Designing a small binder for the dioxygenase ALKBH7

How can a small helical protein grip a surface made largely of loops, where aromatic rings and prolines lie among charged and polar groups? Nonpolar surface needs covering, while any polar group buried along the way needs a partner to replace its water. That is the problem posed by this site on mitochondrial alpha-ketoglutarate-dependent dioxygenase alkB homolog 7 (ALKBH7).

Target sequence: AGLALWPGFLSAREEAGLARELEPLLRRQRYQPQHWDRAIHGYRETEKSQWSQESLAILQRVWDTAFPPGVPQLSLVHVLDLEKSGYIKPHVDSVKFCGCTIAGLSLLSASVMRLVSEKTPEDWVELLLEPRSLYILRGPARYEFTHEILRDEESFFDGRKVPRERRVSVVCRNLPAPPTLT

Starting binder, 73 residues: LKDYNVDFDALTQDEKEYAIYLIRVGLGSGKLTLKQVKQVALKYPTIKTDRQKKAIVDFIDYMADVFGLADQQ

The predicted pose of the binder on its target:
């Protein structure tokens, strides 16, 4: 409910182009052991608003696929780089400050995303996030399930090991309206 | 990148997420300067003590730099 996955959303050329464009920005940062939200470990991150024409075309496809017409797009796109030992603990993105839809491109390596219902923990699902895939979280998947990226020790899909390697994700979010600024 | 000494434990998750929101919507769009983002953040209802005020200002400086916005817009 509210969960979609598009394997092969990007071509190999599109993935390589995005990765090439992002590497200089990511290289500015050192990997950090723990994020300010305490969910993300072994990571570096940035936000990017200005993109090459080739990357904008990719992002427009993401927007067209994930977001309803007329919904304001957040101009900054989040870029997250997890090192081999990096992972994300179960969390729900801010209800107050983030929009209703999360759409993420996965680059470089495969990883396993696990979603677990907060109210009924026996209700869970795993997604294999292959390189070049797009995932979309809406509705219950966005608000009622935690999501996480499994660390290497837990990284199995359908009984098969999915080794963790460096993973880059490009995450688009919407923001329905700003709160009143005071 | 500049080394920052941010007192994350002085801030609740809501306070940190609000600061991030202001950076994304205000600073990232060019609608607010970094100084203005700090001024708005200091008015958040739960920010009251000097420790909290210093922490949120330092957090905003840190995250603006992480996002590549400290010298942009």
């Amino acid at each position: 409910a509210g969960l979609a996955l598009w394997p092969g959303f990007l071509s190999a050329r599109e993935e390589a182009g995005l990765a090439r464009e992002l590497e200089p920005l990511l290289r500015r940062q050192r990997y950090q052991p723990q994020h300010w939200d305490r969910a993300i470990h072994g990571y570096r991150e940035t936000e990017k608003s200005q993109w090459s024409q080739e990357s904008l075309a990719i992002l427009q496809r993401v927007w067209d696929t994930a977001f309803p017409p007329g919904v304001p797009q957040l101009s900054l796109v989040h870029v997250l780089d997890l090192e081999k030992s990096g992972y994300i603990k179960p969390h729900v993105d801010s209800v107050k400050f983030c929009g209703c839809t999360i759409a993420g491109l996965s680059l470089l390596s495969a990883s396993v995303m696990r979603l677990v219902s907060e109210k009924t923990p026996e209700d869970w699902v795993e997604l294999l996030l292959e390189p070049r895939s797009l995932y979309i979280l809406r509705g219950p998947a966005r608000y009622e399930f935690t999501h996480e990226i499994l660390r290497d020790e837990e990284s199995f899909f359908d009984g098969r090991k999915v080794p963790r390697e460096r993973r880059v994700s490009v995450v688009c979010r919407n923001l329905p309206a700003p709160p009143t600024l005071t | 990148l500049k080394d920052y000494n941010v007192d994350f434990d002085a801030l609740t998750q809501d306070e940190k997420e609000y600061a991030i929101y202001l950076i994304r919507v205000g600073l990232g769009s060019g609608k607010l300067t970094l100084k203005q983002v700090k001024q708005v953040a200091l008015k958040y209802p739960t920010i009251k003590t000097d420790r909290q005020k210093k922490a949120i200002v330092d957090f905003i400086d840190y995250m603006a730099d992480v996002f590549g916005l400290a010298d942009q817009q």

All structures and binding outcomes here are predictions, with no experimental measurements behind them. Each trial mutates the best design so far, called the parent, and is compared with it. Mutated residues always belong to the binder.

1. Q: What follows from leucine in place of Lys16, valine in place of Ile20 and glutamate in place of Ser29? A: Predicted binding is stronger, and this design becomes the parent. In helix 1, Leu16 and Val20 both still touch target Trp36, although the hydrogen bond from Lys16 to its backbone is lost. Loop residue Ser29 had no steady partner, whereas Glu29 hydrogen-bonds to target Ser75, including its backbone. Glutamate's longer reach plausibly helps, but the three mutations are not separated.

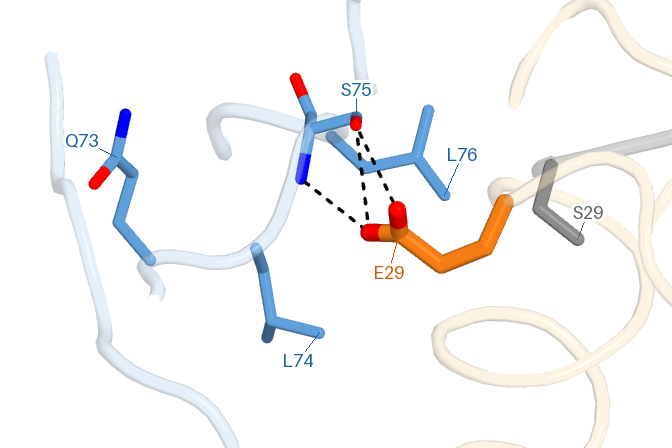
Glutamate in place of Ser29 near target Leu74, Ser75 and Leu76, with the old side chain gray, the new one orange and target residues blue. Only one of the repeated predictions is pictured each time, with dashes for its possible hydrogen bonds; a bond that most other predictions lack is treated as absent in the text.

2. Q: How does the binder fare with aspartate in place of Leu16 and isoleucine in place of Val66? A: It is expected to be a much weaker binder, and no reliable complex emerges. In the parent, Leu16 lies against target Trp36, while Val66 in helix 3 touches target Glu45 and makes a backbone hydrogen bond to Thr46. A carboxylate may suit the indole ring poorly, or isoleucine may crowd its neighbors.

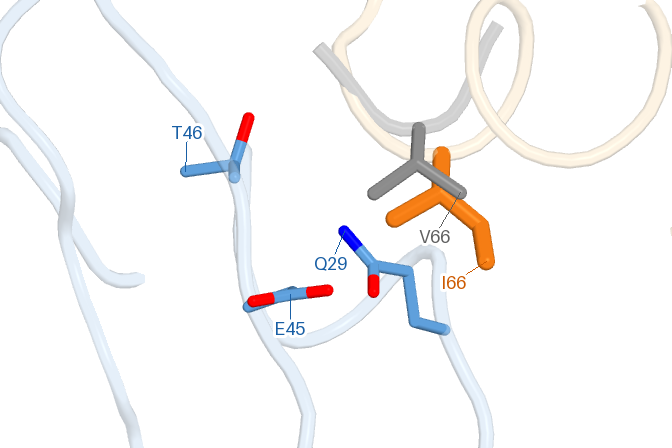
Isoleucine in place of Val66, with target Gln29, Glu45 and Thr46.

3. Q: What about phenylalanine in place of Lys2, phenylalanine in place of Tyr21 and tyrosine in place of Phe67? A: Predicted binding is essentially unchanged, so the parent stays. Phe2 finds a new contact with target Gln29, and Tyr67 extends from target Glu47 to Glu45 and Thr46. Phe21 keeps target Phe97 and Pro176 but loses Pro179. Gains and losses may cancel.

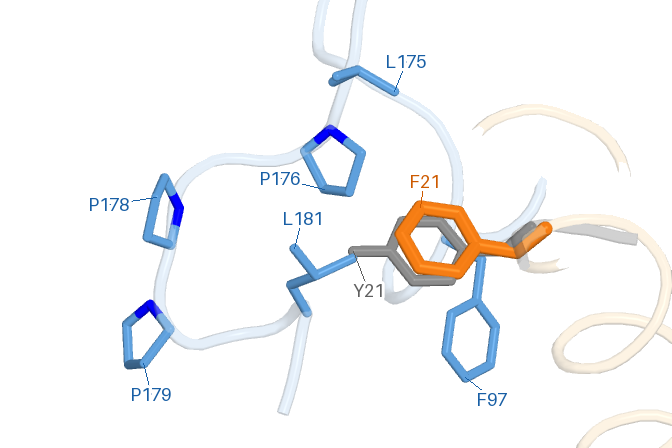
Phenylalanine in place of Tyr21, with target Phe97, Pro176 and Pro179.

4. Q: What happens with phenylalanine in place of Tyr21, serine in place of Glu29 and proline in place of Val66? A: The calculation strongly disfavors this set and cannot place the binder with confidence. Phe21 was tolerated in trial 3, so suspicion falls on the others. Serine probably cannot reach target Ser75 as Glu29 does, and proline, lacking an amide hydrogen, may distort helix 3 beside target Thr46.

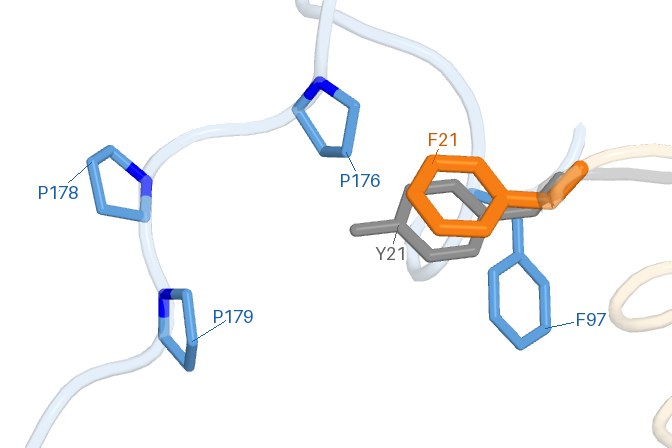
Phenylalanine in place of Tyr21, beside target Phe97, Pro176, Pro178 and Pro179.

5. Q: What does asparagine in place of Gly28 do? A: Predicted binding is reduced. This helix 1 glycine only grazes target Ser75 and Leu76, whereas asparagine hydrogen-bonds to the first and touches the second. However, binder Glu29 loses its bond to the Ser75 backbone, and binder Glu17 its bond to target Ser94. The added side chain seems to displace better interactions.

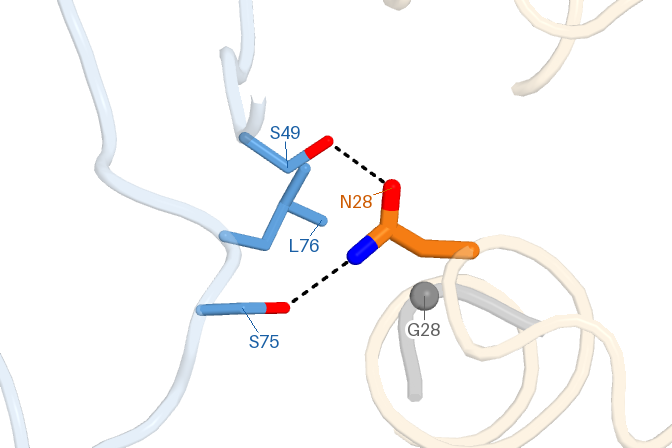
Asparagine in place of Gly28, with target Ser49, Ser75 and Leu76.

6. Q: How does phenylalanine in place of Leu1 compare? A: Predicted binding is weaker. At the binder's N terminus, leucine touches target Gln29, and the ring spreads to Arg28 and Arg30 as well. Meanwhile, binder Tyr18 loses target Leu181. Extra contact with this polar patch may not repay the lost nonpolar one.

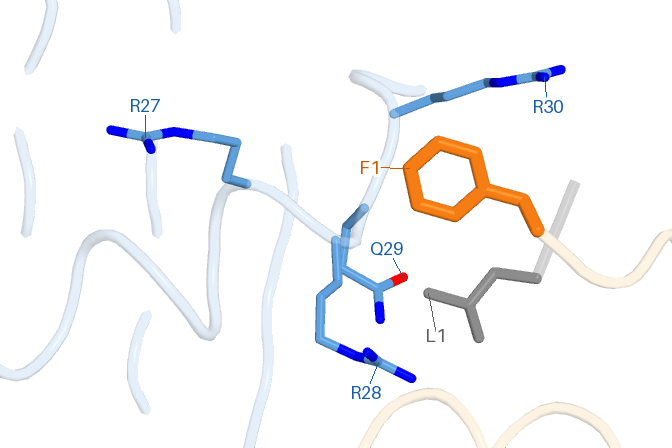
Phenylalanine in place of Leu1 near target Arg28, Gln29 and Arg30, with the old binder overlaid on the new pose.

7. Q: What comes of isoleucine in place of Phe8 and aspartate in place of Glu17? A: The pair is predicted to diminish binding sharply, leaving no dependable pose. In the parent, loop residue Phe8 and helix 1 residue Glu17 both touch target Trp36, and Glu17 also reaches Phe97 and hydrogen-bonds to Ser94. Both replacements are smaller, so either might fall short of these partners.

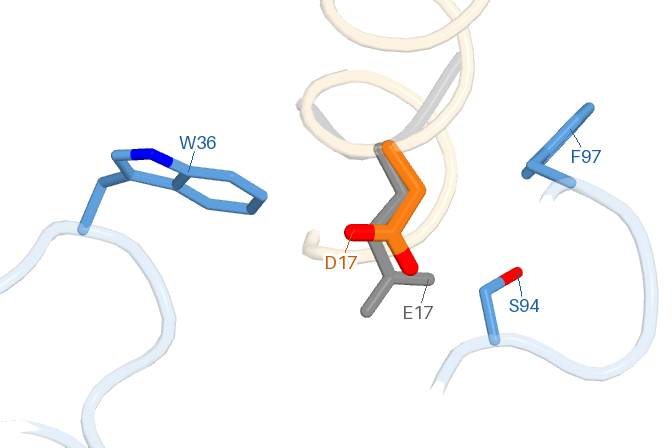
Aspartate in place of Glu17, overlaid on the parent's pose, with target Trp36, Ser94 and Phe97.

8. Q: And glutamate in place of Gln13? A: Predicted binding is far weaker, with no trustworthy complex. Gln13 in helix 1 rests against target Asp37. Glutamate has nearly the same shape but is negatively charged, making repulsion from Asp37 the likely cause.

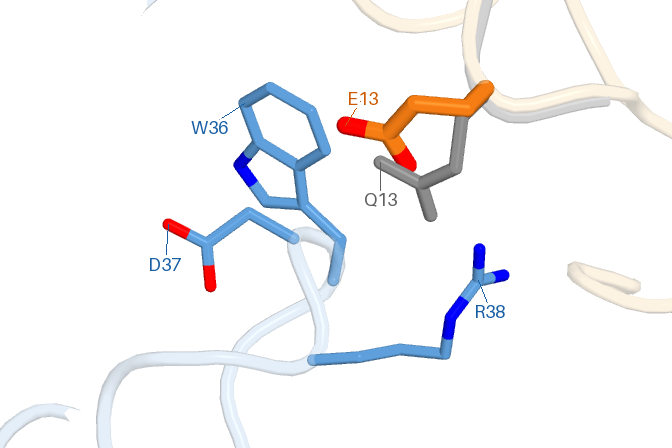
Glutamate in place of Gln13, overlaid on the parent's pose, with target Trp36, Asp37 and Arg38.

9. Q: What results from isoleucine in place of Tyr18, lysine in place of Glu29 and tyrosine in place of Phe67? A: The variant is strongly disfavored by the calculation, and its placement is uncertain. Isoleucine removes a helix 1 ring that touches target Phe97 and Leu181. Lysine cannot accept hydrogen bonds from target Ser75 as glutamate can. Either may matter more than Tyr67, which was tolerated near target Glu47 in trial 3.

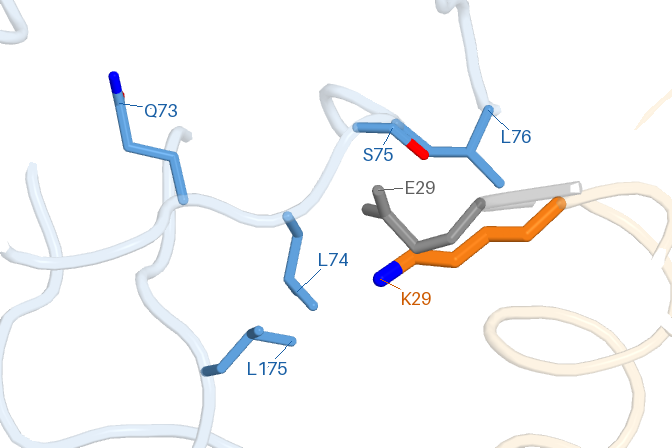
Lysine in place of Glu29, with target Leu74, Ser75 and Leu76.

10. Q: What is the effect of asparagine in place of Gln13 and tyrosine in place of Phe59? A: Together they are predicted to boost binding, and both pass into the new parent. Residue 13 shifts its contact from target Asp37 to Trp36. In helix 3, Tyr59 keeps phenylalanine's contact with Trp36 and adds a hydrogen bond, although binder Val20 and Met63 lose touch with that residue. Tyrosine offers both a ring and a polar group, a plausible match for tryptophan, but this trial alone cannot assign credit.

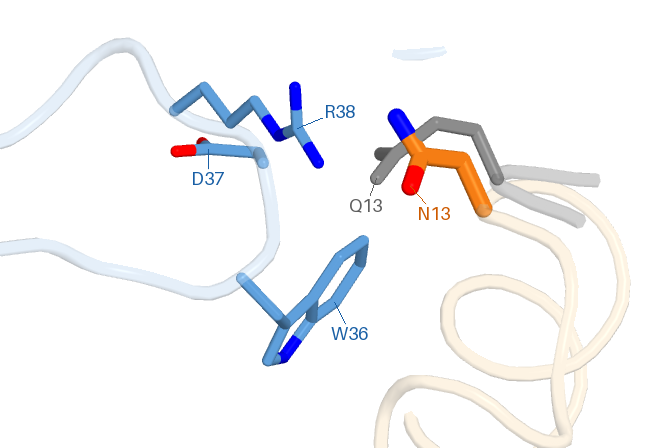
Asparagine in place of Gln13, with target Trp36, Asp37 and Arg38.

11. Q: How about histidine in place of Phe8 and glutamine in place of Arg24? A: Predicted binding is greatly reduced. His8 still touches target Trp36, though with a more polar ring. In helix 1, Gln24 turns a salt bridge with target Glu47 into a hydrogen bond, while removing a positive charge near target Arg173. Binder Tyr18, Val25 and Tyr44 each lose a nonpolar contact too. The salt bridge may be worth the nearby repulsion, though His8 could share the blame.

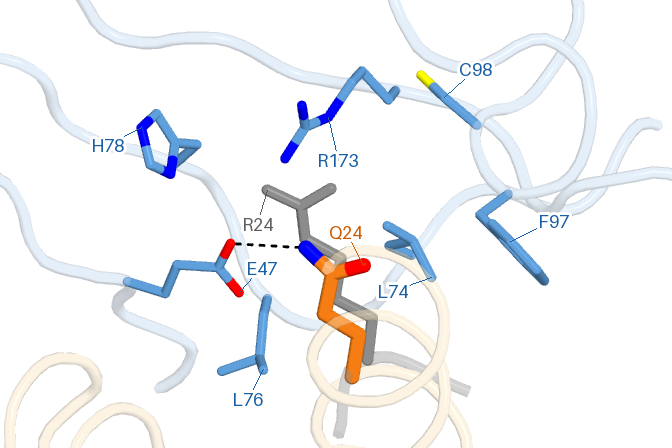
Glutamine in place of Arg24, with target Glu47, Leu74 and Arg173.

12. Q: What happens to helix 1 with glutamate in place of Asp14, alanine in place of Leu16 and phenylalanine in place of Tyr18? A: This is expected to be a far weaker binder, and no credible pose is found. The original residues form a salt bridge with target Lys96, cover Trp36, and touch Phe97 and Leu181, respectively. Alanine may leave Trp36 poorly covered, but the longer acid or the missing hydroxyl could also be responsible.

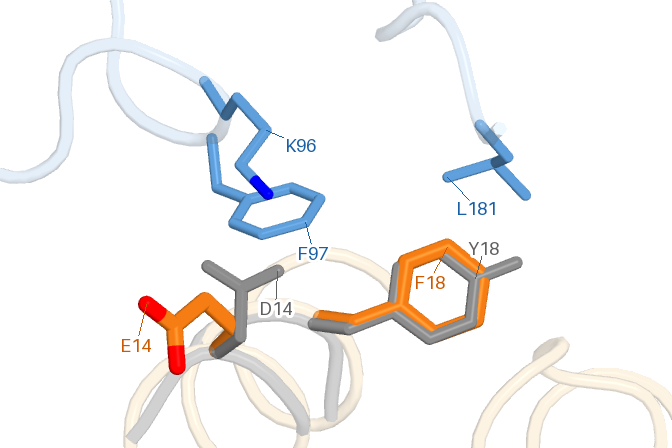
Phenylalanine in place of Tyr18 and glutamate in place of Asp14, overlaid on the parent's pose, with target Lys96, Phe97 and Leu181.

13. Q: What does tyrosine in place of Phe67 do alone? A: Predicted binding is weaker. The helix 3 ring still touches target Glu45 and Thr46, and even gains a hydrogen bond to Glu45, so the contacts do not explain the decline. In trial 3, other mutations or the different parent may have masked a cost.

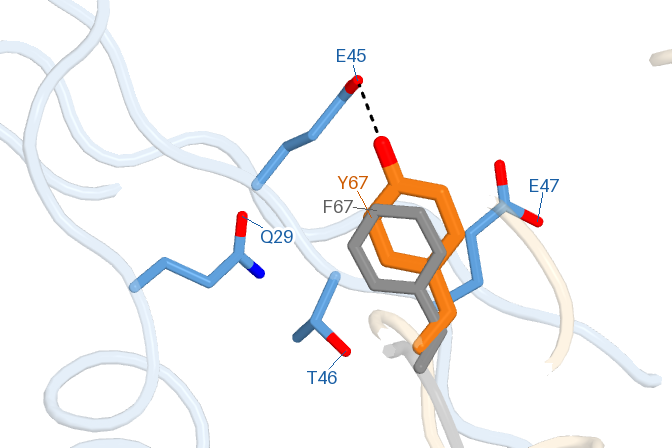
Tyrosine in place of Phe67, with target Glu45, Thr46 and Glu47.

14. Q: What about glutamine in place of Asn13? A: Predicted binding is improved, and this design becomes the parent. Both amides touch target Trp36, so the contacts offer no clear reason, though the longer one may fit better. With Gln13 restored, only Tyr59 distinguishes this design from that of trial 1, which credits the tyrosine with the gain in trial 10.

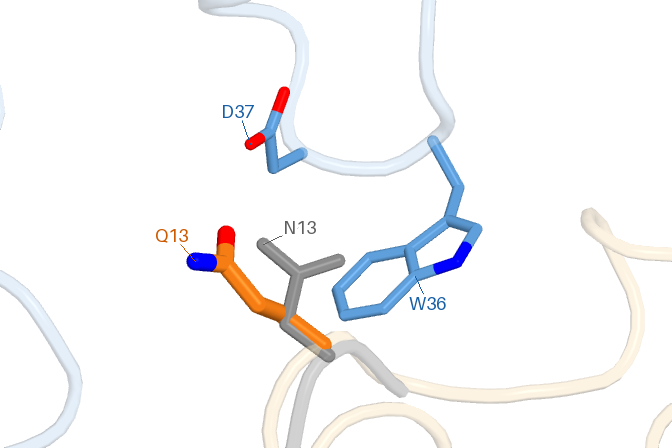
Glutamine in place of Asn13, with target Trp36 and Asp37.

15. Q: What follows from methionine in place of Glu17, alanine in place of Lys31 and alanine in place of Val40? A: Predicted binding is about the same, and the parent is retained. Met17 loses the hydrogen bond to target Ser94 but touches Trp36, Ser94 and Phe97. A long nonpolar chain may make up for that bond. Position 31 in a loop and position 40 in helix 2 have no steady target contact before or after.

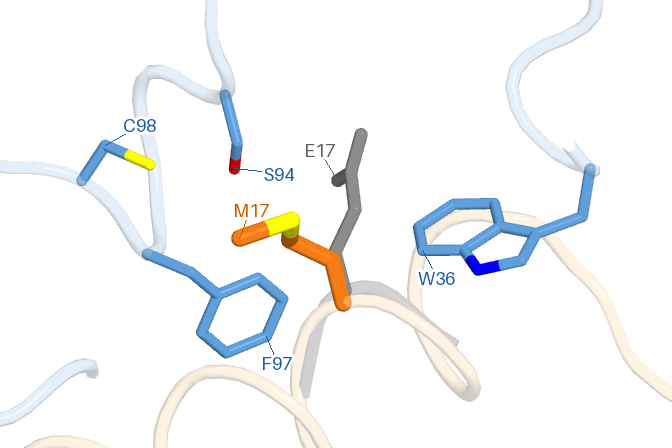
Methionine in place of Glu17, with target Trp36, Ser94 and Phe97.

16. Q: And alanine in place of Lys31 by itself? A: The calculation strongly disfavors it. Neither side chain steadily touches the target, yet binder Gln13 and Glu17 lose Trp36, and binder Arg24 shifts from target Leu74 to Leu76. An indirect effect on the fold or pose is possible, but the contacts do not explain why trial 15 tolerates the same mutation.

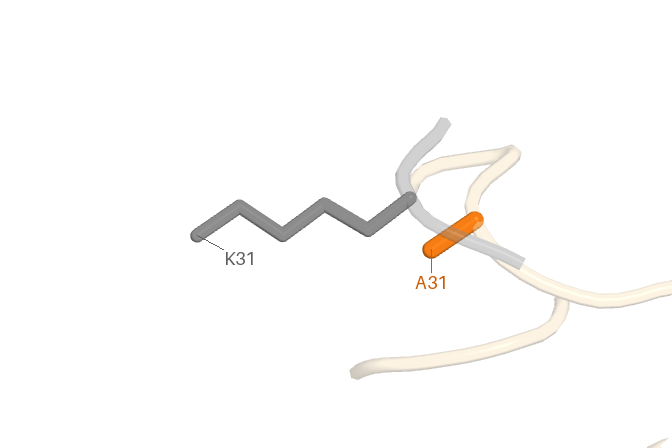
Alanine in place of Lys31, with no target residue near enough to be drawn.

The best design overall comes from trial 14 and carries Leu16, Val20, Glu29 and Tyr59. Its interface is modelled with confidence, and its predicted binding is much stronger than that of the starting design.

Final sequence: LKDYNVDFDALTQDELEYAVYLIRVGLGEGKLTLKQVKQVALKYPTIKTDRQKKAIVDYIDYMADVFGLADQQ

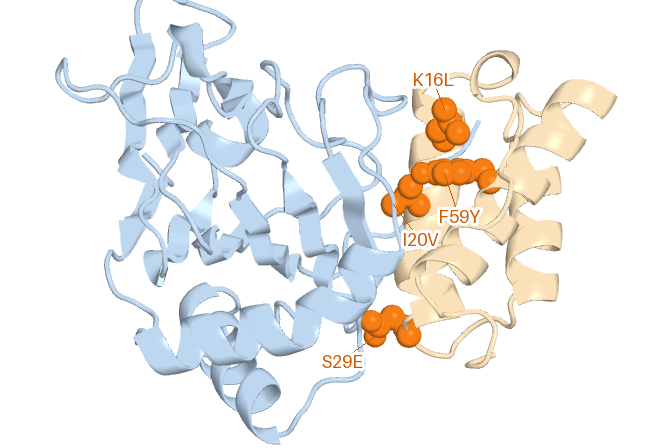
The final complex, with the target pale blue, the binder pale orange and side chains that differ from the start as orange spheres.

What does this target want? The predictions favor surrounding target Trp36 with binder Phe8, Leu16, a neutral Gln13 and a hydrogen-bonding Tyr59. A long side chain at binder position 17 spans target Trp36, Ser94 and Phe97, while the rings of Tyr18 and Tyr21 cover Phe97 and the target's proline-rich tail. The favored design also pairs binder Arg24 with target Glu47 and binder Glu29 with target Ser75, although several of these preferences rest on combined mutations.

The predictions most clearly argue against an acid at binder position 13, asparagine at 28, phenylalanine at 1, tyrosine at 67 and an isolated alanine at 31. Less directly, they discourage small side chains around target Trp36 and proline in helix 3. An added hydrogen bond or a wider contact does not by itself improve predicted binding.